Designing a minibinder against a Corynebacterium histidine triad protein

The surface this binder covers is made of helices and loops, with exposed hydrophobic side chains lying among charged ones. It belongs to a histidine triad family protein from Corynebacterium, possibly one domain of the full protein. All structures and outcomes here come from computer prediction, and real binding may differ.

Target sequence: MTEIEPSVFTRIINGELPGRFVYRDDVCAAFLTIEPLRYGHVLLVPIEQVDKWTDLDSETWQHLTALSQEIGEAIKTAYDTPRTGFIIAGFDVPHAHIHLFPTEKMSEYDFAKAMAMDATDPKAMDEAAVRIRQHLNTDENGYRNN

Starting binder, 63 residues: MSERISPETLRRLQREFPEFSDWEIRYLLAFAYQAGLDDDEERLRFFNHWAERMARYRRRRRR

Co-folded model of the target and the binder:
Amino acid sequence: MTEIEPSVFTRIINGELPGRFVYRDDVCAAFLTIEPLRYGHVLLVPIEQVDKWTDLDSETWQHLTALSQEIGEAIKTAYDTPRTGFIIAGFDVPHAHIHLFPTEKMSEYDFAKAMAMDATDPKAMDEAAVRIRQHLNTDENGYRNN
Amino acid sequence: MSERISPETLRRLQREFPEFSDWEIRYLLAFAYQAGLDDDEERLRFFNHWAERMARYRRRRRR
């Protein structure tokens, strides 16, 4: 009997691969993408491995959307941008995820313009995690401090 | 930014760590690069660490 193969997001959540977590609870996790549209670009991911967001149960979906609002405000405040972008695409990784990123213009909604992993500044990536955690009051593993 | 990942290094890591996909090797290299691991010995230790974690997790799942 074959089991469903863990997605790369499941492996990050389970600690098989490293991640820069900014939020975490029993339902979901949020961590930085390594190929951001802009620094501060977060992926909000349910722990349950479901391919399409339209197949999530409603409680999980409602939890994700409430968190996306809170995380989105933290990103906007941390980066002082007029907006936080919200994208669901889902073609590369078969694990539902919401893209949340600081943004100030429509042309930034273009994955072809995402920074390659070798074009990112390491200090900016670490700073993004620290800034967003501070605005969410979460520890280095993404859990609330109280 | 300067390129820190050569095609030769990528191919070598693919041979050394066949348990990782191409995407996972690139993912781990991004973390190593972003952690400032500048020499091959430190990078190899980093990859061995994550390979061991993956192996331990896969053993627990099978049980």
């Amino acid at each position: 009997m074959t089991e469903i193969e863990p997605s790369v997001f499941t492996r990050i959540i389970n600690g098989e691969l490293p991640g820069r977590f900014v939020y975490r609870d029993d339902v979901c996790a949020a961590f930085l993408t390594i190929e951001p549209l802009r620094y501060g670009h977060v992926l909000l991911v349910p722990i349950e491995q479901v391919d399409k967001w339209t197949d999530l149960d409603s409680e999980t979906w409602q939890h994700l959307t409430a968190l996306s609002q809170e995380i989105g405000e933290a990103i906007k405040t941390a980066y002082d941008t007029p907006r936080t972008g919200f994208i669901i695409a889902g073609f590369d990784v078969p694990h539902a995820h919401i893209h949340l990123f600081p943004t100030e213009k429509m042309s930034e909604y273009d994955f072809a313009k995402a920074m390659a992993m070798d074009a990112t500044d390491p200090k900016a990536m670490d700073e993004a995690a620290v800034r967003i955690r501070q605005h969410l009051n979460t520890d280095e593993n993404g859990y609330r401090n109280n | 930014m300067s390129e820190r990942i050569s095609p030769e290094t990528l191919r070598r890591l693919q041979r050394e760590f066949p348990e990782f996909s191409d995407w996972e090797i690139r993912y781990l290299l991004a973390f190593a690069y972003q952690a400032g691991l500048d020499d091959d010995e430190e990078r190899l230790r980093f990859f061995n660490h994550w390979a061991e974690r993956m192996a331990r997790y896969r053993r627990r799942r099978r049980r």

At the start, the binder's second helix lays Tyr27, Leu28 and Phe31 over target Pro18 and its neighbours, pairs Glu24 with target Arg11, and hydrogen bonds through Gln34 to target Arg20 and Thr120. The third helix adds Trp50 against target Glu16, Leu17 and Pro18. Each round alters the binder and compares it with the working design, the best so far.

Round 1. Are p.Arg26Tyr, p.Tyr33Trp, p.Phe46Tyr and p.Arg53Trp together harmful or helpful to the complex?

Result: Harmful, by prediction, so the starting design stays. Binder Tyr26 gains a hydrogen bond to target Glu35, and Trp33 trades packing on target Pro122 for contact with Asp118 and a bond to the Thr120 backbone. However, binder position 53 loses its hydrogen bond to the target's Gly15 backbone, position 46 its light touch on Pro18, and Met54 its packing on Arg11. These losses may outweigh the gains.

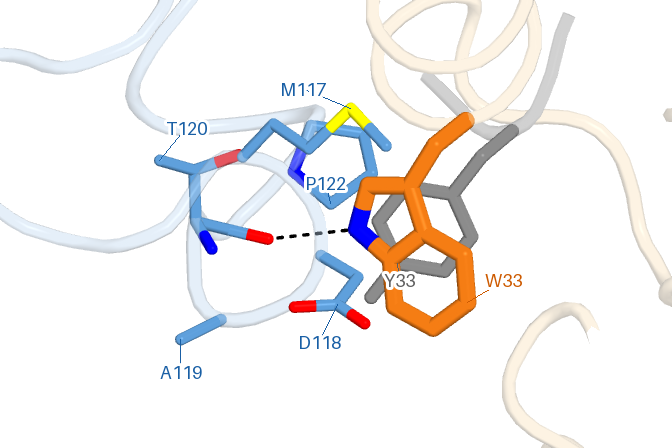
The p.Tyr33Trp change near target Asp118, Thr120 and Pro122, with the old side chain gray, the new one orange and target residues blue. Each close-up shows one of several predicted models, with close polar atoms joined by dashes; the description keeps to bonds found in a majority of the models.

Round 2. Which binds more strongly, the working design or a variant with p.Glu3Arg, p.Ala30Thr, p.Arg56Ala and p.Tyr57Ile?

Result: The variant is predicted to be stronger and becomes the working design. Binder Ile57 packs on target Gly15 and Glu16, where tyrosine lay on Asn14 and Glu16. Thr30 keeps alanine's contact with target Met117, and position 56 stays clear of the target. Arg3 replaces a negative charge near target Asp118, which may help, but the contacts single out no cause.

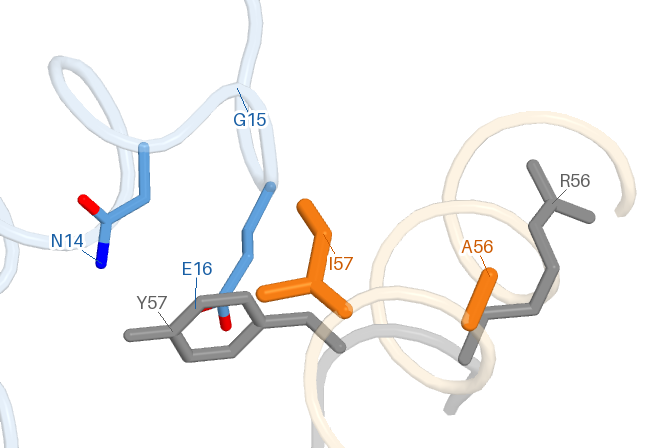
The p.Tyr57Ile and p.Arg56Ala changes, with target Asn14, Gly15 and Glu16.

Round 3. Does a variant with p.Arg26Val, p.Leu28Tyr and p.Trp50Val outperform the working design at binding?

Result: No, it is predicted to underperform badly, and cannot be placed reliably on the target. Binder Arg26 only brushes target Met117, but Leu28 and Trp50 both cover target Leu17 and Pro18. Enlarging one while shrinking the other plausibly spoils that hydrophobic fit.

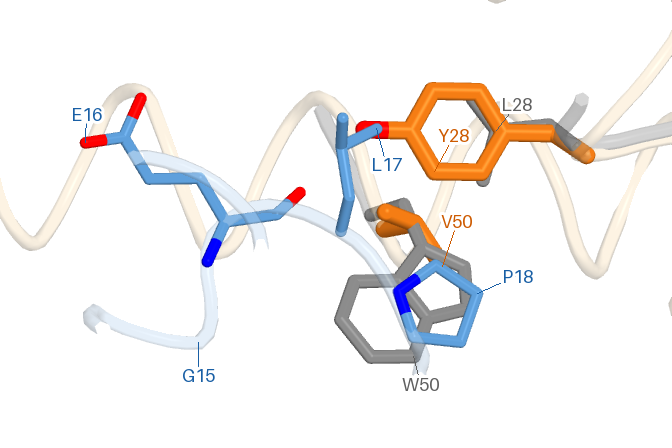
The p.Leu28Tyr and p.Trp50Val changes laid onto the earlier pose, beside target Glu16, Leu17 and Pro18.

Round 4. Do p.Trp23Val, p.Glu24Trp, p.Tyr27Ile and p.Trp50Ile harm or help the complex?

Result: They are predicted to harm it greatly, leaving no trustworthy binding position. Isoleucine cannot reproduce the side-chain hydrogen bond from binder Tyr27 to the target's Pro18 backbone, and tryptophan cannot form Glu24's salt bridge with target Arg11. Two broad tryptophan rings also go, so the blame cannot be divided.

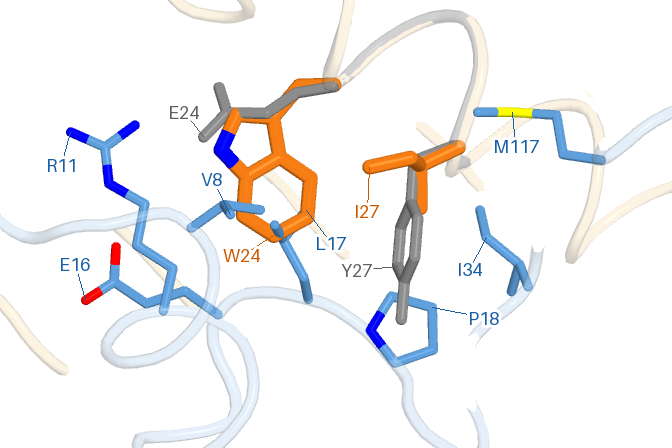
The p.Tyr27Ile and p.Glu24Trp changes laid onto the earlier pose, near target Arg11, Leu17, Pro18 and Ile34.

Round 5. How does a variant with p.Phe20Leu, p.Trp23Met and p.Arg61Glu rank against the working design?

Result: The variant appears stronger in the prediction, and all three changes carry forward. Binder Met23 packs on target Val8 and Val93, whereas tryptophan met Val8, Ile34 and Met117. Glu61 forms a salt bridge with target Arg11, though it also lies near the like charge of Glu16. Position 20 gives up a faint contact with target Leu17. The binder also shifts, bringing Tyr27 onto target Val8, so the gain may be spread across the interface.

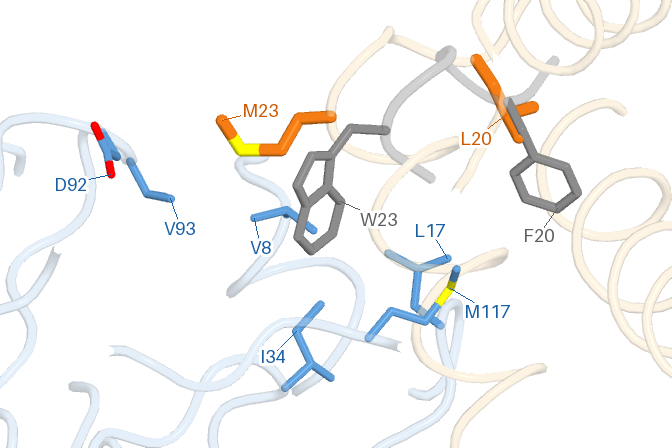
The p.Trp23Met and p.Phe20Leu changes, with target Val8, Leu17, Val93 and Met117.

Round 6. Does the variant carrying p.Arg3His, p.Tyr33Trp, p.Arg53Gln and p.Met54His outperform the working design?

Result: No, its predicted binding is far weaker. Binder Met54 packs on target Arg11, Glu16 and Leu17, while the more polar histidine keeps only Arg11. Gln53 just grazes target Gly15. His3 and Trp33 both meet target Asp118, and Trp33 bonds to the Thr120 backbone, but these contacts evidently do not compensate.

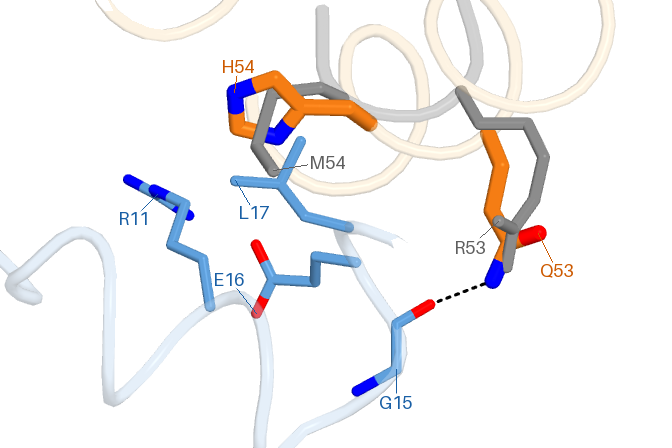
The p.Met54His and p.Arg53Gln changes, near target Arg11, Gly15, Glu16 and Leu17.

Round 7. Is the combination of p.Met23Phe, p.Leu28Glu, p.Ala35Gly and p.Ile57Leu harmful or helpful?

Result: Very harmful in the prediction, which finds no dependable arrangement for the complex. Binder Leu28 rests on target Leu17 and Pro18, a nonpolar patch poorly suited to glutamate. Glycine may also loosen the second helix, and the changes at 23 and 57 reshape side chains that meet the target's two valines and Glu16, respectively.

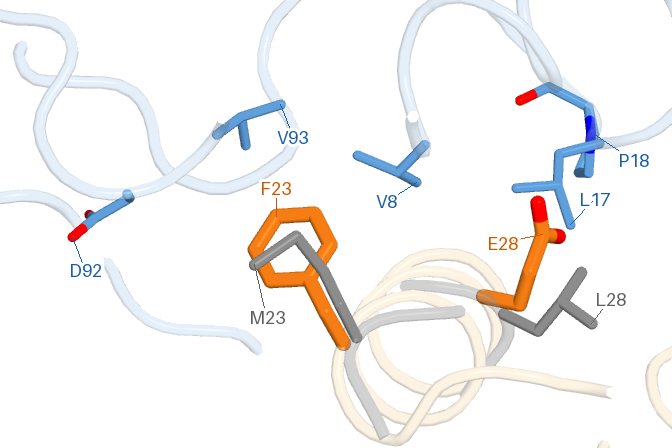
The p.Met23Phe and p.Leu28Glu changes laid onto the earlier pose, with target Val8, Leu17, Pro18 and Val93.

Round 8. Which binds more strongly, the p.Leu29Val variant or the working design?

Result: Neither; they look equivalent in the prediction, and leucine stays. Binder position 29 goes from skimming target Met117 to packing against it, so a closer contact alone need not improve a design.

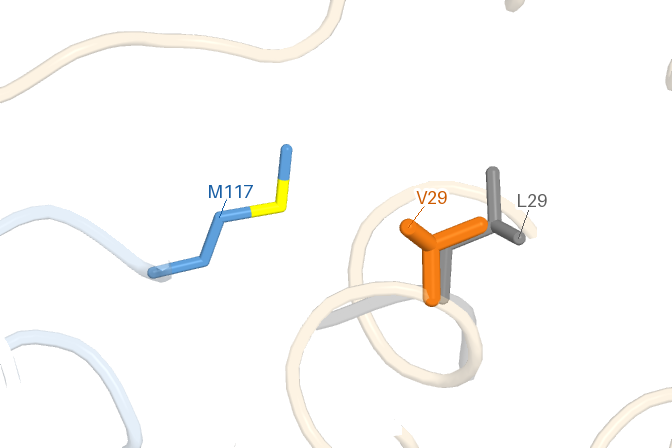
The p.Leu29Val change beside target Met117.

Round 9. Does the p.Tyr33Met variant outperform the working design?

Result: No, they are expected to perform alike, and tyrosine stays. Binder Tyr33 packs on target Met117, while methionine only brushes Met117 and Pro122. The ring's packing therefore seems to contribute little.

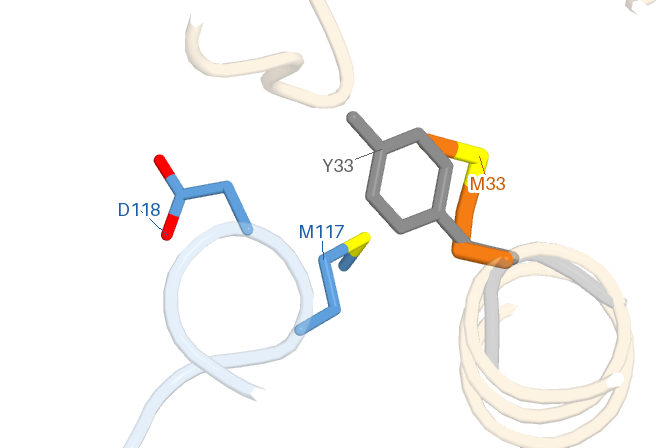
The p.Tyr33Met change near target Met117 and Asp118.

Round 10. Is p.Arg53Ala harmful or helpful to the complex?

Result: Harmful, according to the prediction. Binder Arg53 only lightly touches target Gly15 and Glu16, and alanine reaches neither. Such faint contacts hardly explain the drop. Arginine may matter through attraction to Glu16, or through the bond to the Gly15 backbone seen in the starting design.

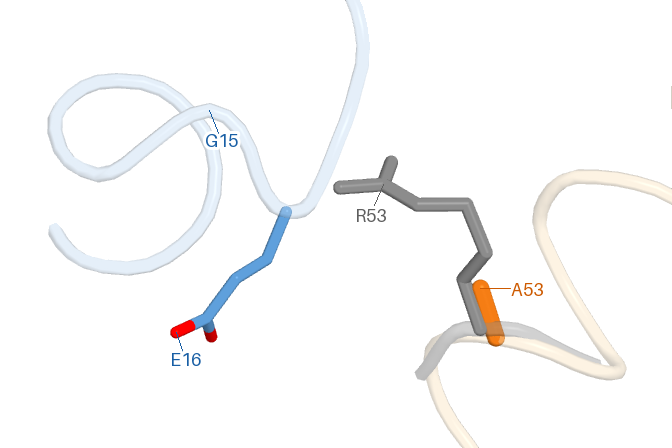
The p.Arg53Ala change near target Gly15 and Glu16.

Round 11. Which ranks higher for binding, the working design or a variant with p.Leu29Gly, p.Phe31Tyr and p.Ile57Asn?

Result: The working design is predicted to bind much more strongly. Binder Tyr31 keeps phenylalanine's packing on target Pro18 and Gly19, but Asn57 lets go of target Glu16, as does Met54. Gly29 still grazes target Met117, though it may destabilize its helix. Lost packing and added flexibility could both contribute.

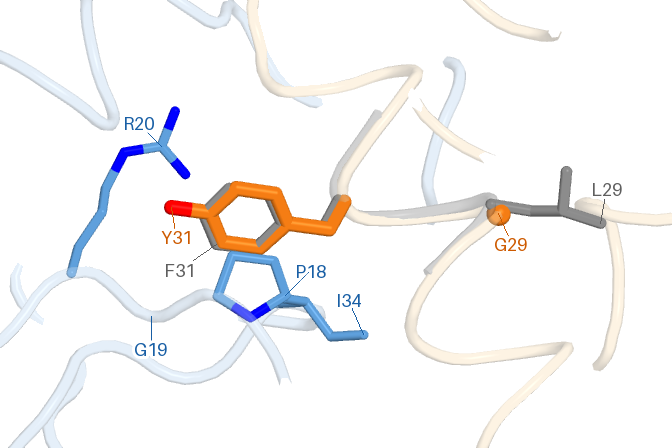
The p.Phe31Tyr and p.Leu29Gly changes, with target Pro18, Gly19, Arg20 and Ile34.

Round 12. Does the p.Met54Leu variant outperform the working design?

Result: Yes, it is predicted to bind better and becomes the working design. Binder Leu54 keeps methionine's packing on target Arg11 and Leu17 but drops Glu16, so extra contact is not the reason. Leucine is nonpolar and less flexible, and may sit more snugly between the target's leucine and the hydrocarbon stem of its arginine.

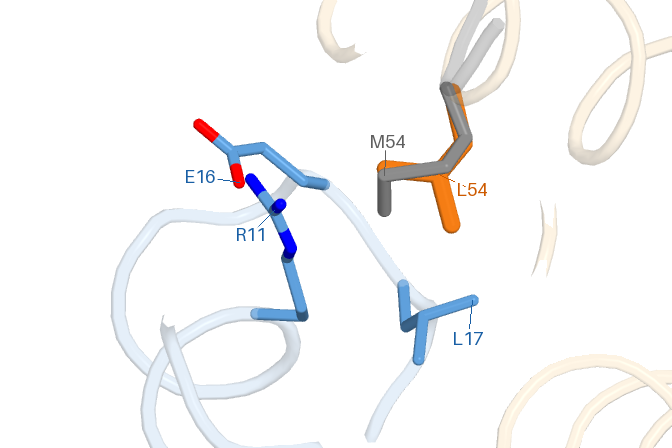
The p.Met54Leu change beside target Arg11, Glu16 and Leu17.

Round 13. Are p.Arg3Ala, p.Gln34Phe, p.Ile57Lys and p.Glu61Asp together harmful or helpful?

Result: Strongly harmful, by prediction. Binder Gln34 hydrogen bonds to target Thr120 and the backbone of target Ile34; phenylalanine gives up both bonds while packing more widely, out to Met125. The shorter Asp61 loses the salt bridge with target Arg11, and Lys57 brings a like charge near that arginine. Ala3 drops only a faint touch on target Asp118.

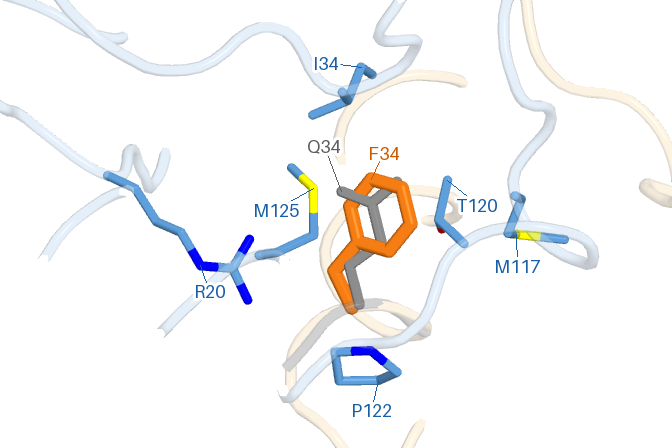
The p.Gln34Phe change among target Arg20, Ile34, Thr120 and Met125.

Round 14. How does a variant with p.Met23Tyr, p.Glu24Ser and p.Gln34Phe rank against the working design?

Result: The working design is expected to bind far more strongly. Binder Phe34 again exchanges side-chain hydrogen bonds for packing, and Ser24 cannot keep the salt bridge with target Arg11. Tyr23 meets target Met117 instead of Val93, while Tyr27 comes off target Val8. The added aromatic surface apparently cannot replace the lost contacts.

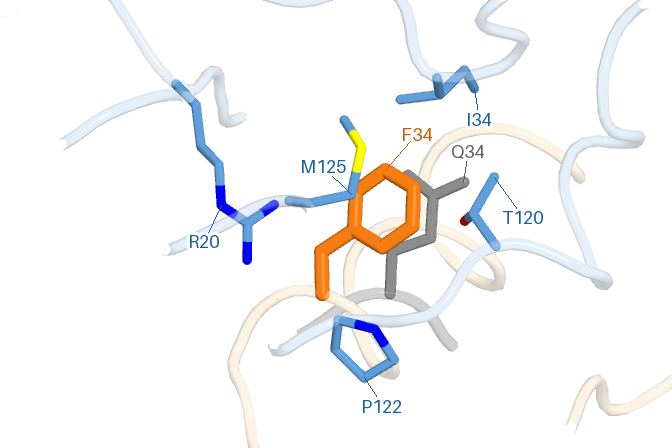
The p.Gln34Phe change with target Arg20, Ile34, Thr120, Pro122 and Met125.

Round 15. Does the p.Glu19Ala variant outperform the working design?

Result: No, their predicted binding is alike, and glutamate stays. Binder position 19 lies in a loop and makes no lasting contact with the target as either residue.

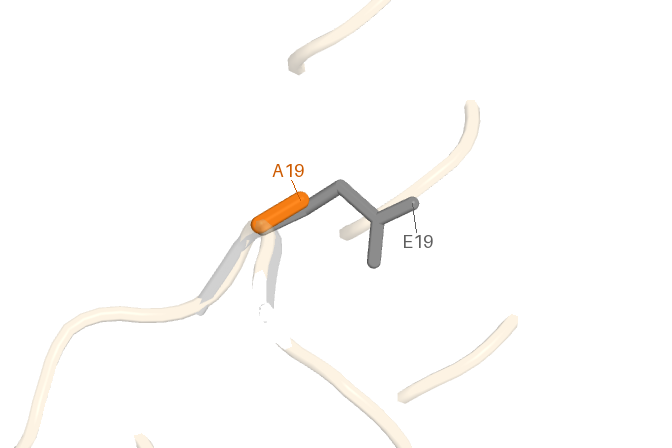
The p.Glu19Ala change, with no target residue close enough to draw.

Round 16. Do p.Arg3Lys, p.Leu29Phe, p.Tyr33Arg and p.Glu61Lys harm or help the complex?

Result: Neither; they are predicted to be roughly neutral and are not kept. Binder Lys3 gains a backbone hydrogen bond with target Met117, Phe29 packs on that methionine, and Arg33 adds a salt bridge with target Asp118. Lys61 loses both the bridge to target Arg11 and the repulsion from Glu16. Gains and losses may cancel, or each may be small.

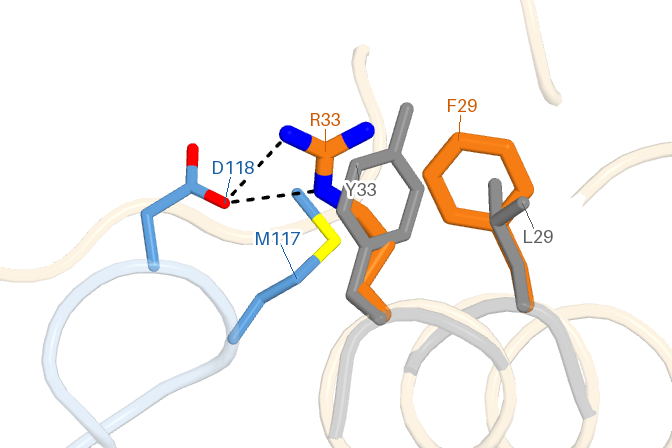
The p.Tyr33Arg and p.Leu29Phe changes beside target Met117 and Asp118.

Round 17. Which binds more strongly, the p.Arg59Leu variant or the working design?

Result: Neither; the prediction rates them about equally, and arginine stays. Binder position 59 sits in the third helix without engaging the target before or after the change.

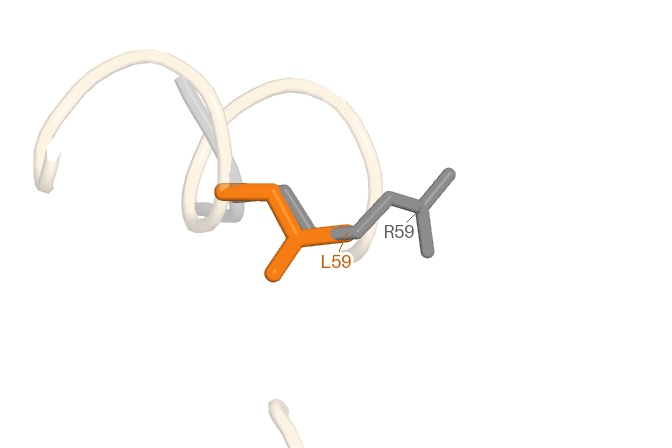
The p.Arg59Leu change, with no target residue near enough to show.

Round 18. Does a variant with p.Glu24Ile, p.Phe31Leu, p.Gln34Trp and p.Leu54Tyr outperform the working design?

Result: No, it is predicted to fall far short. Binder Ile24 trades the salt bridge with target Arg11 for packing on Val8 and Leu17, both of which Tyr27 loses. Leu31 keeps target Pro18 but not Gly19 or Arg20. Trp34 still bonds to target Thr120, but no longer to Arg20 or Ile34. Tyr54 keeps leucine's partners, so the likelier causes lie in the second helix.

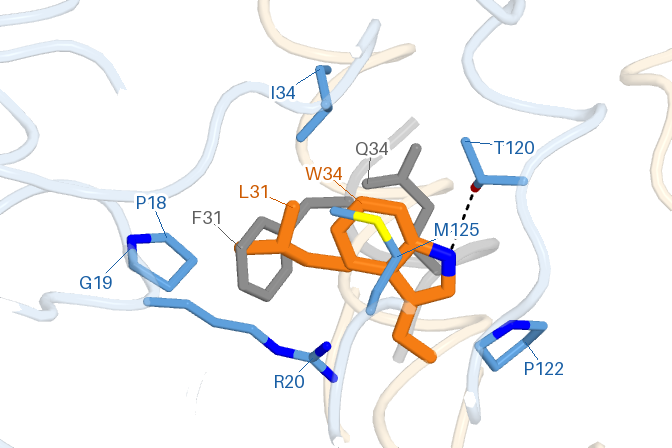
The p.Gln34Trp and p.Phe31Leu changes, with target Pro18, Gly19, Arg20, Ile34 and Thr120.

Round 19. Is the combination of p.Arg3Tyr, p.Gln34Ile, p.Phe46Tyr and p.Leu54Phe harmful or helpful?

Result: Very harmful, in the prediction. Isoleucine at binder position 34 cannot make glutamine's side-chain hydrogen bonds to target Ile34 and Thr120. Phe54 packs on target Glu16 instead of Leu17, and the bridge between binder Glu24 and target Arg11 disappears, perhaps disturbed by the larger ring. Contacts at binder positions 3 and 46 change little.

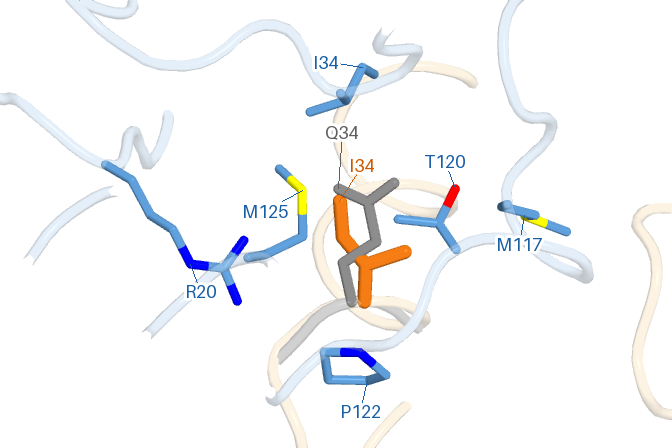
The p.Gln34Ile change among target Arg20, Ile34, Met117 and Thr120.

The best design is the one from round 12, combining p.Glu3Arg, p.Phe20Leu, p.Trp23Met, p.Ala30Thr, p.Met54Leu, p.Arg56Ala, p.Tyr57Ile and p.Arg61Glu. It is predicted to bind far better than the starting design, with a confidently modelled interface.

Final sequence: MSRRISPETLRRLQREFPELSDMEIRYLLTFAYQAGLDDDEERLRFFNHWAERLAAIRRRERR

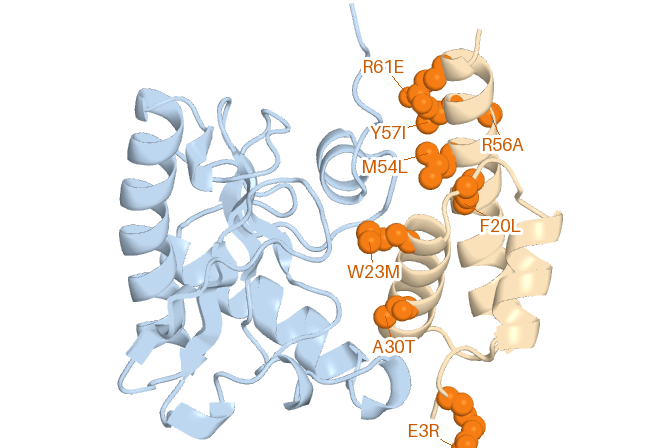
The whole final complex, with the target pale blue, the binder pale orange and side chains that differ from the start as orange spheres.

The predictions favor a hydrophobic centre over target Leu17 and Pro18, built from binder Tyr27, Leu28, Phe31 and Trp50, with Tyr27 also bonding to the Pro18 backbone. Around it they favor Met23 on target Val8 and Val93, Ile57 on target Glu16, and Leu54 between target Arg11 and Leu17. Among polar contacts, they favor Glu24 paired with target Arg11, Gln34 bonded to target Ile34 and Thr120, and Arg53 reaching the target's Gly15 backbone. Binder Glu61 also pairs with Arg11 but seems more replaceable.

Only the preferences for leucine at 54 and arginine at 53 rest on single changes; the rest are inferred from contacts and combined changes. Binder positions 19, 29, 33 and 59 tolerate the lone substitutions tried. The predictions argue against shrinking Trp50, charging position 28, putting glycine in the second helix, placing a ring at 54, or trading the polar contacts of Glu24 and Gln34 for hydrophobic bulk.